Engineer: The target is an orphan protein from Pseudoalteromonas, possibly just one domain of it, and the binder is a 124-residue nanobody.

Target: MLSKYVSALAMCGLLVLSPFTYADLSSVPKPDNLDIRMQLDDEYPMILTGFVRLNAQQVLNFYFDKLGDPTNMVEEIGRQTLFFKQSNETIKISVYQQNDWTEISIMVTQ

Starting design: QVQLQESGGGLVQAGGSLRLSCATSTHLSSLKRIAWFRQAPGKEREFVAVLLLRVGYTDYANSVKNRFTISRDNAKNTVYLQMNSLKPEDTAVYYCAALGNGDNRDPNQPGANWGQGTQVTVSS

In silico complex, binder last:
Amino acid sequence: MLSKYVSALAMCGLLVLSPFTYADLSSVPKPDNLDIRMQLDDEYPMILTGFVRLNAQQVLNFYFDKLGDPTNMVEEIGRQTLFFKQSNETIKISVYQQNDWTEISIMVTQ
Amino acid sequence: QVQLQESGGGLVQAGGSLRLSCATSTHLSSLKRIAWFRQAPGKEREFVAVLLLRVGYTDYANSVKNRFTISRDNAKNTVYLQMNSLKPEDTAVYYCAALGNGDNRDPNQPGANWGQGTQVTVSS
Repeated sequence: MLSKYVSALAMCGLLVLSPFTYADLSSVPKPDNLDIRMQLDDEYPMILTGFVRLNAQQVLNFYFDKLGDPTNMVEEIGRQTLFFKQSNETIKISVYQQNDWTEISIMVTQ
Repeated sequence: QVQLQESGGGLVQAGGSLRLSCATSTHLSSLKRIAWFRQAPGKEREFVAVLLLRVGYTDYANSVKNRFTISRDNAKNTVYLQMNSLKPEDTAVYYCAALGNGDNRDPNQPGANWGQGTQVTVSS
């Protein structure tokens, strides 16, 4: 596995001319092997839902590593929701474990 | 730069309890995460528990889950590790650390600030 710190250097070495890097779901980190079932990203709210073979704790730690500390966290029966604020956007990530699969739902609002 | 000082270690018989304290030089509200790690003789430092201070999320190593509890006292700028049902394999030097945004379980993450450690010895 590549080191999580080595990946940051590779990103710095690639210069891609793109007019938009802030307003789409592709900029929100996703675990490897996420089975995406729905993605609506042509206007706000942008929504992605998928399943991954990780437990909820592994998914939460992935986002703490990639996005840092959430500004708020809500826990309900079987479901944890993380809130992150970046620029003018709120990133809401809902994590719901169902046996060996965990559902990840990402919503980006303005 | 935050300074951390552990206390509360000592000698205890198996089945007993100890509470470790991690006093911080700054208000806890200025910190992101406080974690406990431990190092037994001849072994590498290993993750024990973490507390994300803003949201109250806690996580534990499987070996200590349901026996150890991490908590805080904002008025005293102190994070605690309550250790119950202690076993000889819990014998180690326990360190608290102030962490940044990296992997909570990685003892080698850059930017962590470590205390000097407190010895816990569990006799059989």

How does it sit?

Analyst: Every structure and outcome here is computed, not measured. Numbering runs sequentially along each chain, with no antibody scheme. The binder's CDR2 makes most of the contacts: Leu52, Arg54, Val55 and Tyr57 cover the target's Leu60, Phe64 and the stretch from Pro70 to Met73, while Asp59 hydrogen-bonds to the target's Gln57 and Asn61. In CDR1, Arg33 forms a salt bridge with the target's Asp69 and a hydrogen bond to the Phe64 backbone. In CDR3, Asn101 rests on the target's Gly68.

Engineer: The binder's Gly102, in CDR3, grazes the target's Asp65. Say we make Gly102Pro. Gain, loss or no real change?

Analyst: A large predicted loss, with no reliable pose. Proline may deny the loop a backbone shape that glycine allows.

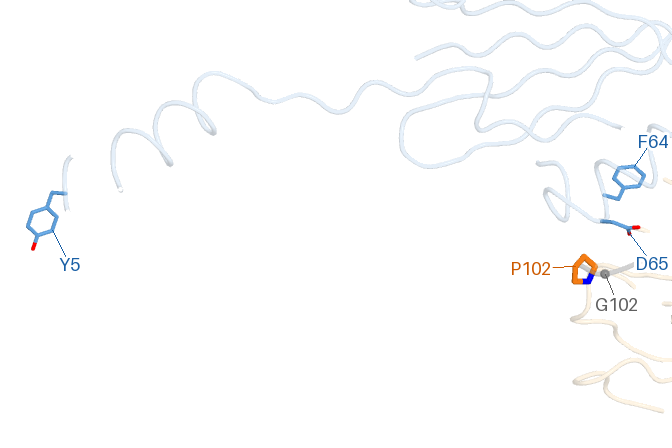
Gly102Pro near the target's Tyr5, Phe64 and Asp65, with the old side chain gray, the new one orange and target residues blue. Dashes in these pictures mark polar contacts in a single prediction; some don't hold up in repeat predictions, and the text doesn't count them.

Engineer: Pro110, also in CDR3, has no steady contact with the target. Does Pro110Val help or hurt?

Analyst: Neither, by prediction. Valine makes no lasting contact either, so we keep the starting design.

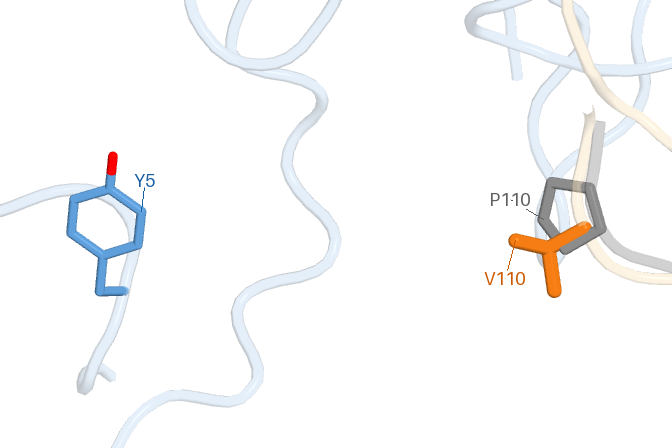
Pro110Val with the target's Tyr5.

Engineer: CDR3's Arg105 only brushes the target's Gln57 and Asn61. Would you expect Arg105Ser to loosen the hold?

Analyst: Yes, the predicted hold loosens sharply, and the pose becomes uncertain. Such light contacts don't explain that, though the positive charge may matter near an acidic surface.

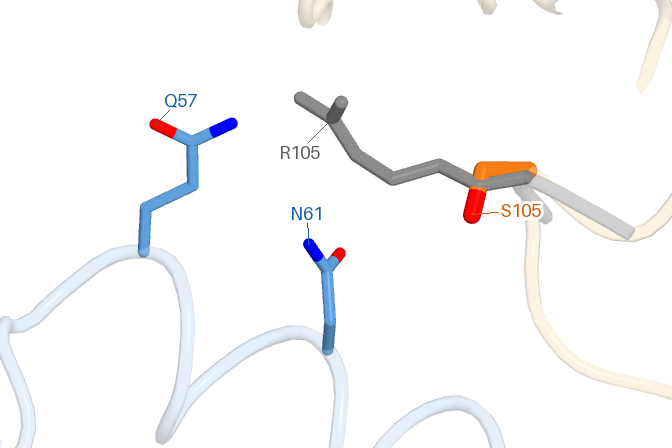
Arg105Ser, overlaid on the earlier pose, with the target's Gln57 and Asn61.

Engineer: The binder's Tyr57 lies against the target's Leu60, Phe64 and Met73. Is the Tyr57Ile mutant a better binder than the working design?

Analyst: No, it's predicted to be far poorer, with no settled pose. Isoleucine is hydrophobic, but probably cannot cover that patch as a broad, flat ring does.

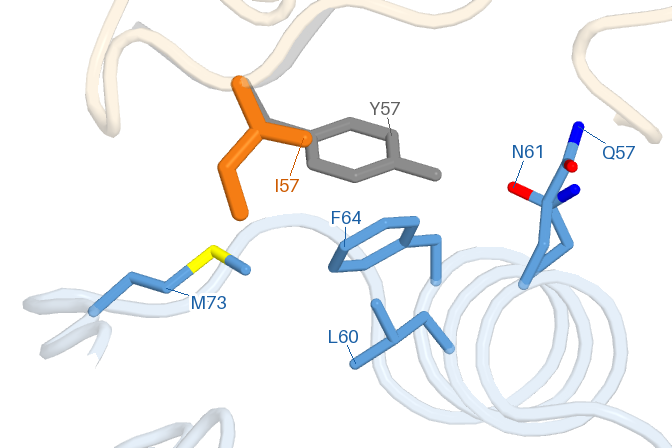
Tyr57Ile, overlaid on the earlier pose, with the target's Gln57, Leu60, Asn61, Phe64 and Met73.

Engineer: Gln109 in CDR3 makes no consistent target contact. Is Gln109Pro a gain, a loss or no real change?

Analyst: No real change is predicted. Proline also stays off the target, which probably explains the tolerance. The working design stands.

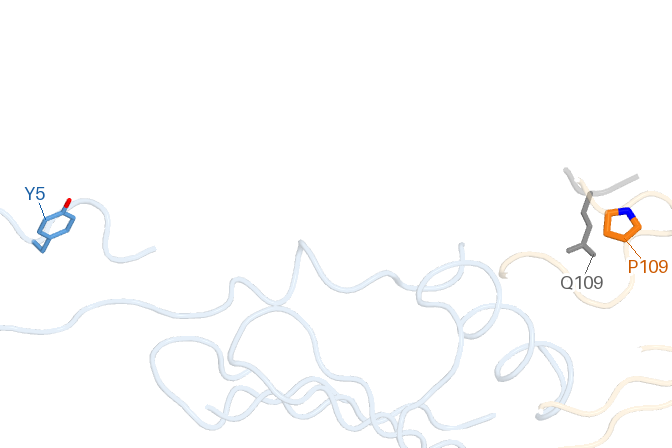
Gln109Pro with the target's Tyr5.

Engineer: Back to Tyr57 on the target's hydrophobic patch. Does Tyr57Glu help or hurt?

Analyst: It hurts badly in the prediction, and no convincing pose emerges. The ring is gone, and burying a carboxylate there would probably add to the cost.

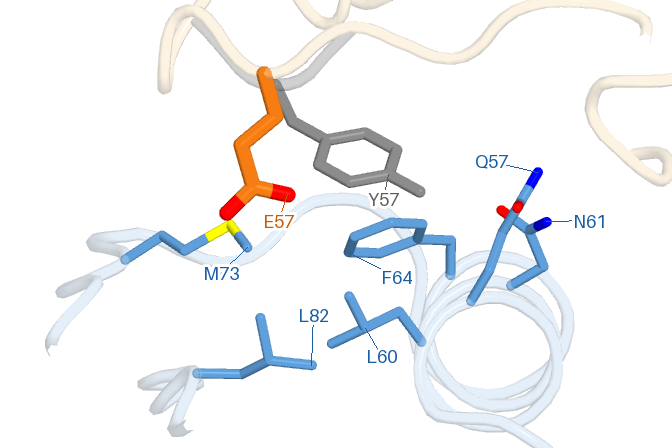
Tyr57Glu, overlaid on the earlier pose, with target residues including Leu60, Phe64 and Met73.

Engineer: Now Tyr57Ile with Asp59Glu, changing both that ring and the aspartate bonded to the target's Gln57 and Asn61. Does the hold loosen?

Analyst: Yes, the modelled hold is far looser, again without a dependable pose. Tyr57Ile alone does as much, so we learn only that the longer acid doesn't rescue it.

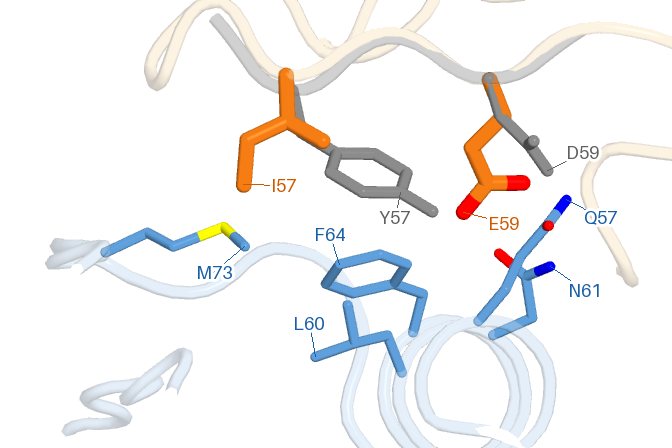
Tyr57Ile and Asp59Glu, overlaid on the earlier pose, with the target's Gln57, Leu60, Asn61, Phe64 and Met73.

Engineer: In CDR3, Asp103 skims the target's Asp65, and Asn104 skims its Asn61 and Phe64. Does Asp103Asn with Asn104Phe make a better binder?

Analyst: Yes, it's the better binder by prediction, and becomes the working design. The Asn103 backbone hydrogen-bonds to the target's Asp65, and Phe104 packs against its Asn61 and Phe64. The binder's Tyr57 gains a hydrogen bond to Asn61 and leaves Leu60. Removing an acid beside an acid could help, as could the added aromatic packing, but we can't divide the credit.

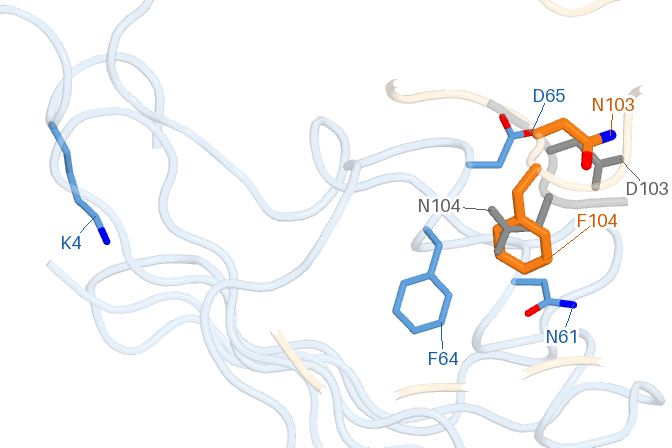
Asp103Asn and Asn104Phe with the target's Lys4, Asn61, Phe64 and Asp65.

Engineer: CDR1's Lys32 is just within reach of the target's Asp69. Gain, loss or no real change for Lys32Glu?

Analyst: A predicted loss. Glutamate makes the same faint contact, so the likely cause is attraction to Asp69 turning into repulsion.

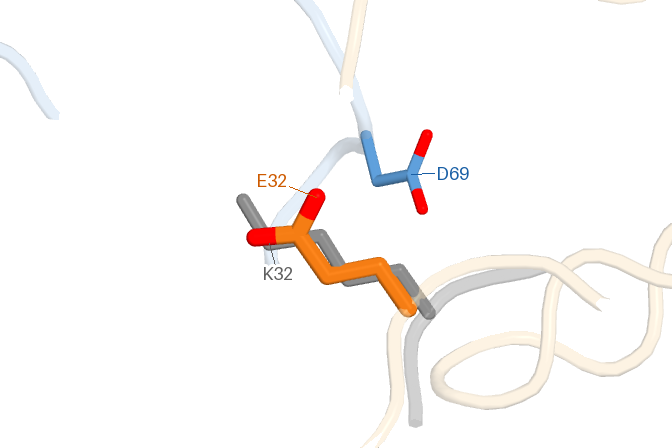
Lys32Glu with the target's Asp69.

Engineer: Gly102 now sits at the edge of the target's Phe64 and Asp65. Does Gly102Tyr help or hurt?

Analyst: It's predicted to hurt a great deal. The tyrosine merely grazes Asp65. As with proline, the loop may need glycine's flexibility or small size.

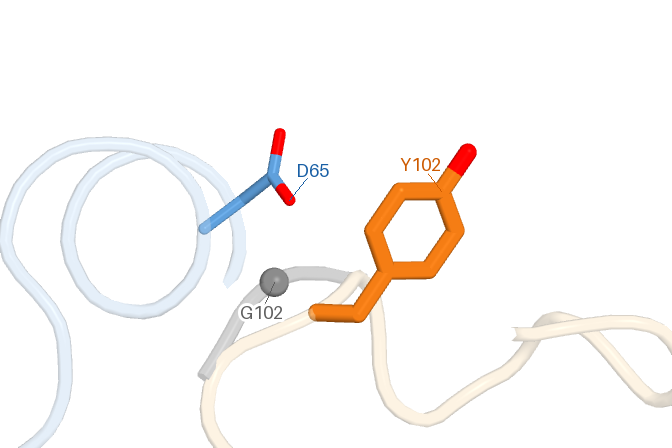
Gly102Tyr with the target's Asp65.

Engineer: The binder's Asp59 packs against the target's Gln57 and hydrogen-bonds to it and Asn61. Would Asp59Tyr loosen the hold?

Analyst: No, the predicted hold tightens greatly, and this becomes the working design. Tyr59 gives up the hydrogen bonds but still lies against Gln57. The binder's Arg105 now forms a salt bridge with the target's Asp65, while Asn103 loses its backbone bond there. Perhaps removing the binder's acid frees Arg105 for that pairing, and the ring may cover Gln57 better.

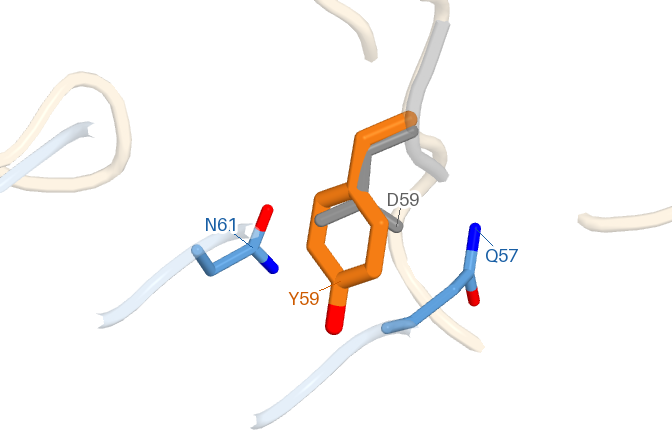
Asp59Tyr with the target's Gln57 and Asn61.

Engineer: In CDR2, Arg54 rests on the target's Thr71, and Tyr59 on its Gln57. Is the mutant with Arg54Lys and Tyr59Asp a better binder?

Analyst: No, it's a far poorer one in the prediction. Lys54 keeps the Thr71 contact. The old hydrogen bonds from Asp59 and Asn103 return, and Arg105's salt bridge disappears. Undoing Asp59Tyr probably suffices to explain the drop, leaving lysine's effect unknown.

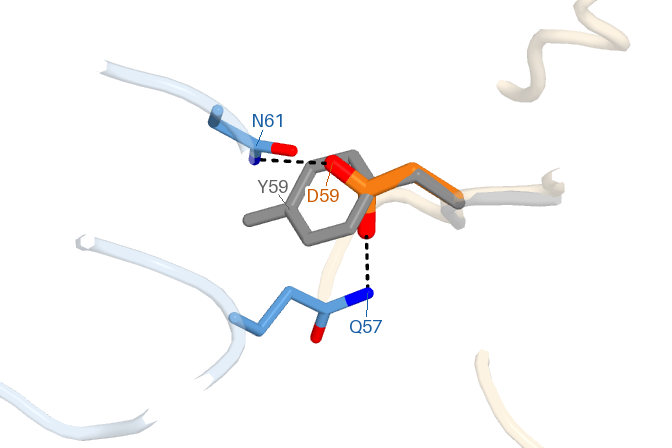
Tyr59Asp with the target's Gln57 and Asn61.

Engineer: With Tyr59 in place, Gly102 still lightly touches the target's Phe64 and Asp65. Is Gly102Tyr a gain, a loss or no real change here?

Analyst: A predicted loss, though smaller than before. Tyr102 hardly meets Asp65, and the binder's Phe104 comes off the target's Phe64, suggesting that the bulk disturbs the loop.

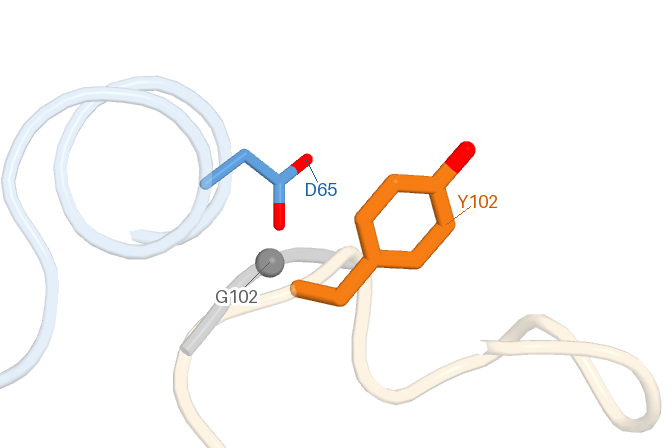
Gly102Tyr in the Tyr59 design, with the target's Asp65.

Engineer: Leu52 now contacts the target's Phe64 and Asp69, and Arg54 its Thr71. Do Leu52Phe and Arg54Leu together help or hurt?

Analyst: They hurt, by prediction. Both new residues keep those partners, but the binder's Phe104 loses the target's Phe64. The added ring may crowd it, or the lost positive charge may matter; the pair doesn't tell us which.

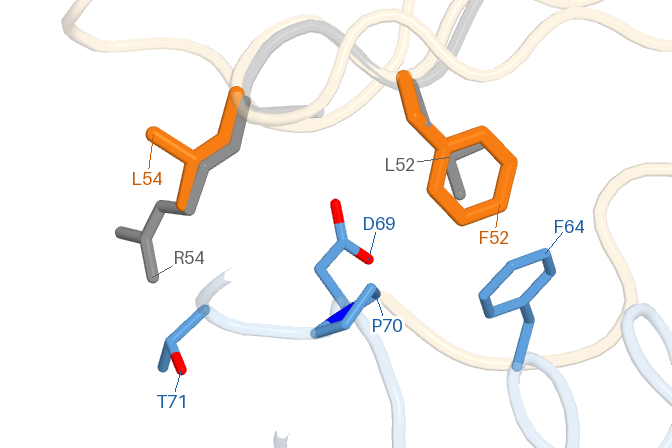
Leu52Phe and Arg54Leu with the target's Phe64, Asp69, Pro70 and Thr71.

Engineer: Tyr57 bonds to the target's Asn61 and covers its Phe64 and Met73, while Arg105 pairs with its Asp65. Would Tyr57Val with Arg105Tyr loosen the hold?

Analyst: Yes, it's expected to loosen greatly, and the pose is unresolved. The mutant removes both the ring and the charge that made the salt bridge, and either could be enough.

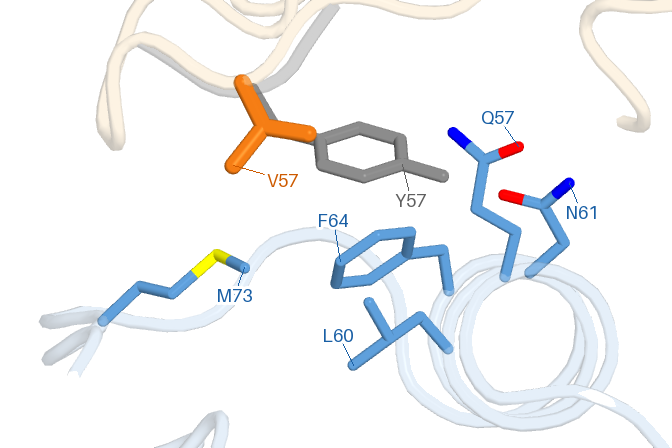
Tyr57Val, overlaid on the earlier pose, with the target's Gln57, Leu60, Asn61, Phe64 and Met73.

Engineer: Leu52 and Tyr57 share the target's Phe64. Does Leu52Pro with Tyr57Leu give a better binder?

Analyst: No, the prediction is far poorer, with no trustworthy pose. Leucine may be another inadequate substitute for the ring, and proline could distort the start of CDR2, but neither is isolated.

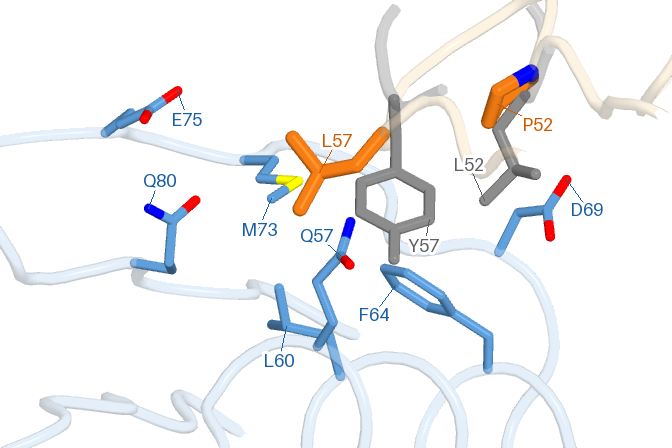
Leu52Pro and Tyr57Leu, overlaid on the earlier pose, with target residues including Leu60, Phe64, Asp69 and Met73.

Engineer: CDR2's Thr58 brushes the target's Gln57, where Tyr59 packs. Gain, loss or no real change for Thr58Leu with Tyr59Trp?

Analyst: A predicted loss. Leu58 has no steady contact, Trp59 stays on the target's Gln57, and the binder's Tyr57 gains a hydrogen bond to that glutamine. The contacts don't account for the drop, and either edit could be responsible.

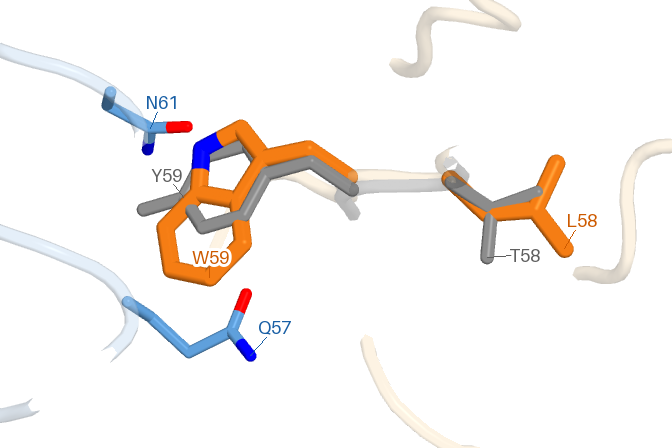
Thr58Leu and Tyr59Trp with the target's Gln57 and Asn61.

Engineer: Tyr57 still engages the target's Asn61, Phe64 and Met73. Does Tyr57Gly help or hurt?

Analyst: It hurts severely in the model, which finds no clear pose. Glycine offers neither packing surface nor a hydroxyl, and likely leaves a hole in the interface.

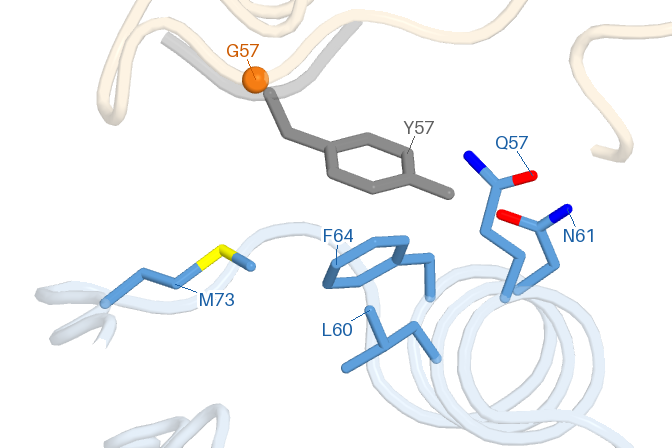
Tyr57Gly, overlaid on the earlier pose, with the target's Gln57, Leu60, Asn61, Phe64 and Met73.

Engineer: Val55 in CDR2 nestles against the target's Pro70, Asn72 and Met73, and Tyr59 against its Gln57. Would Val55Ile with Tyr59Asp loosen the hold?

Analyst: Yes, the predicted hold is much looser. Ile55 keeps valine's contacts and also reaches the target's Phe64. The binder's Tyr57 bonds to the target's Gln57, and the Asp59 and Asn103 hydrogen bonds return, but Arg105's salt bridge goes again. Aspartate is the likely cause, so isoleucine remains unjudged.

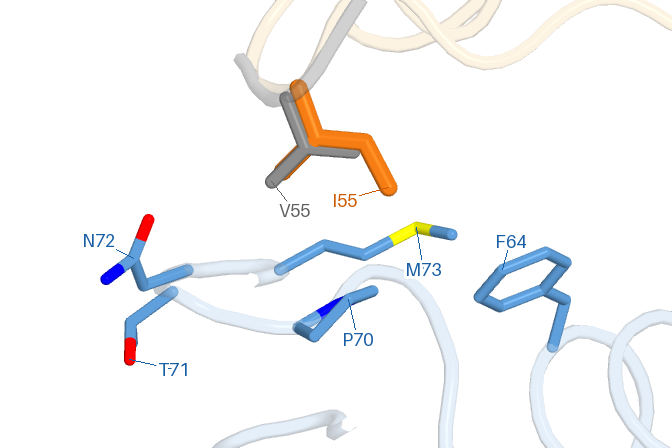
Val55Ile with the target's Phe64, Pro70, Thr71, Asn72 and Met73.

Engineer: Which design comes out best overall?

Analyst: The one carrying Asp59Tyr, Asp103Asn and Asn104Phe. It's predicted to bind far better than the start, with a confidently modelled interface.

Final design: QVQLQESGGGLVQAGGSLRLSCATSTHLSSLKRIAWFRQAPGKEREFVAVLLLRVGYTYYANSVKNRFTISRDNAKNTVYLQMNSLKPEDTAVYYCAALGNGNFRDPNQPGANWGQGTQVTVSS

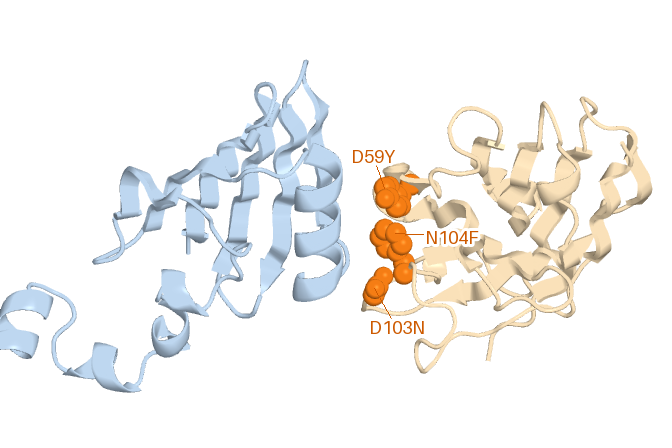
The final complex, with the target pale blue, the binder pale orange and side chains that differ from the start as orange spheres.

Engineer: So what does this target want from a binder?

Analyst: The predictions favor hydrophobic cover for its Phe64 and Met73, with positive charges facing its Asp65 and Asp69. On the binder, that means Tyr57 at the center, packing and hydrogen-bonding, flanked by Leu52, Val55 and Phe104, the last favored together with a neutral Asn103. Arg33 and Arg105 supply the salt bridges, and Arg54 rests on the target's Thr71. Along the target's helix, at Gln57, they favor the binder's Tyr59 over aspartate, even at the cost of hydrogen bonds.

They disfavor acids at binder positions 32, 57 and 59, swapping Tyr57 for a smaller nonaromatic residue, shortening Arg105 to serine, and replacing Gly102 with anything as rigid as proline or as bulky as tyrosine. Binder positions 109 and 110, off the interface, each tolerate the edit tried but offer no predicted gain.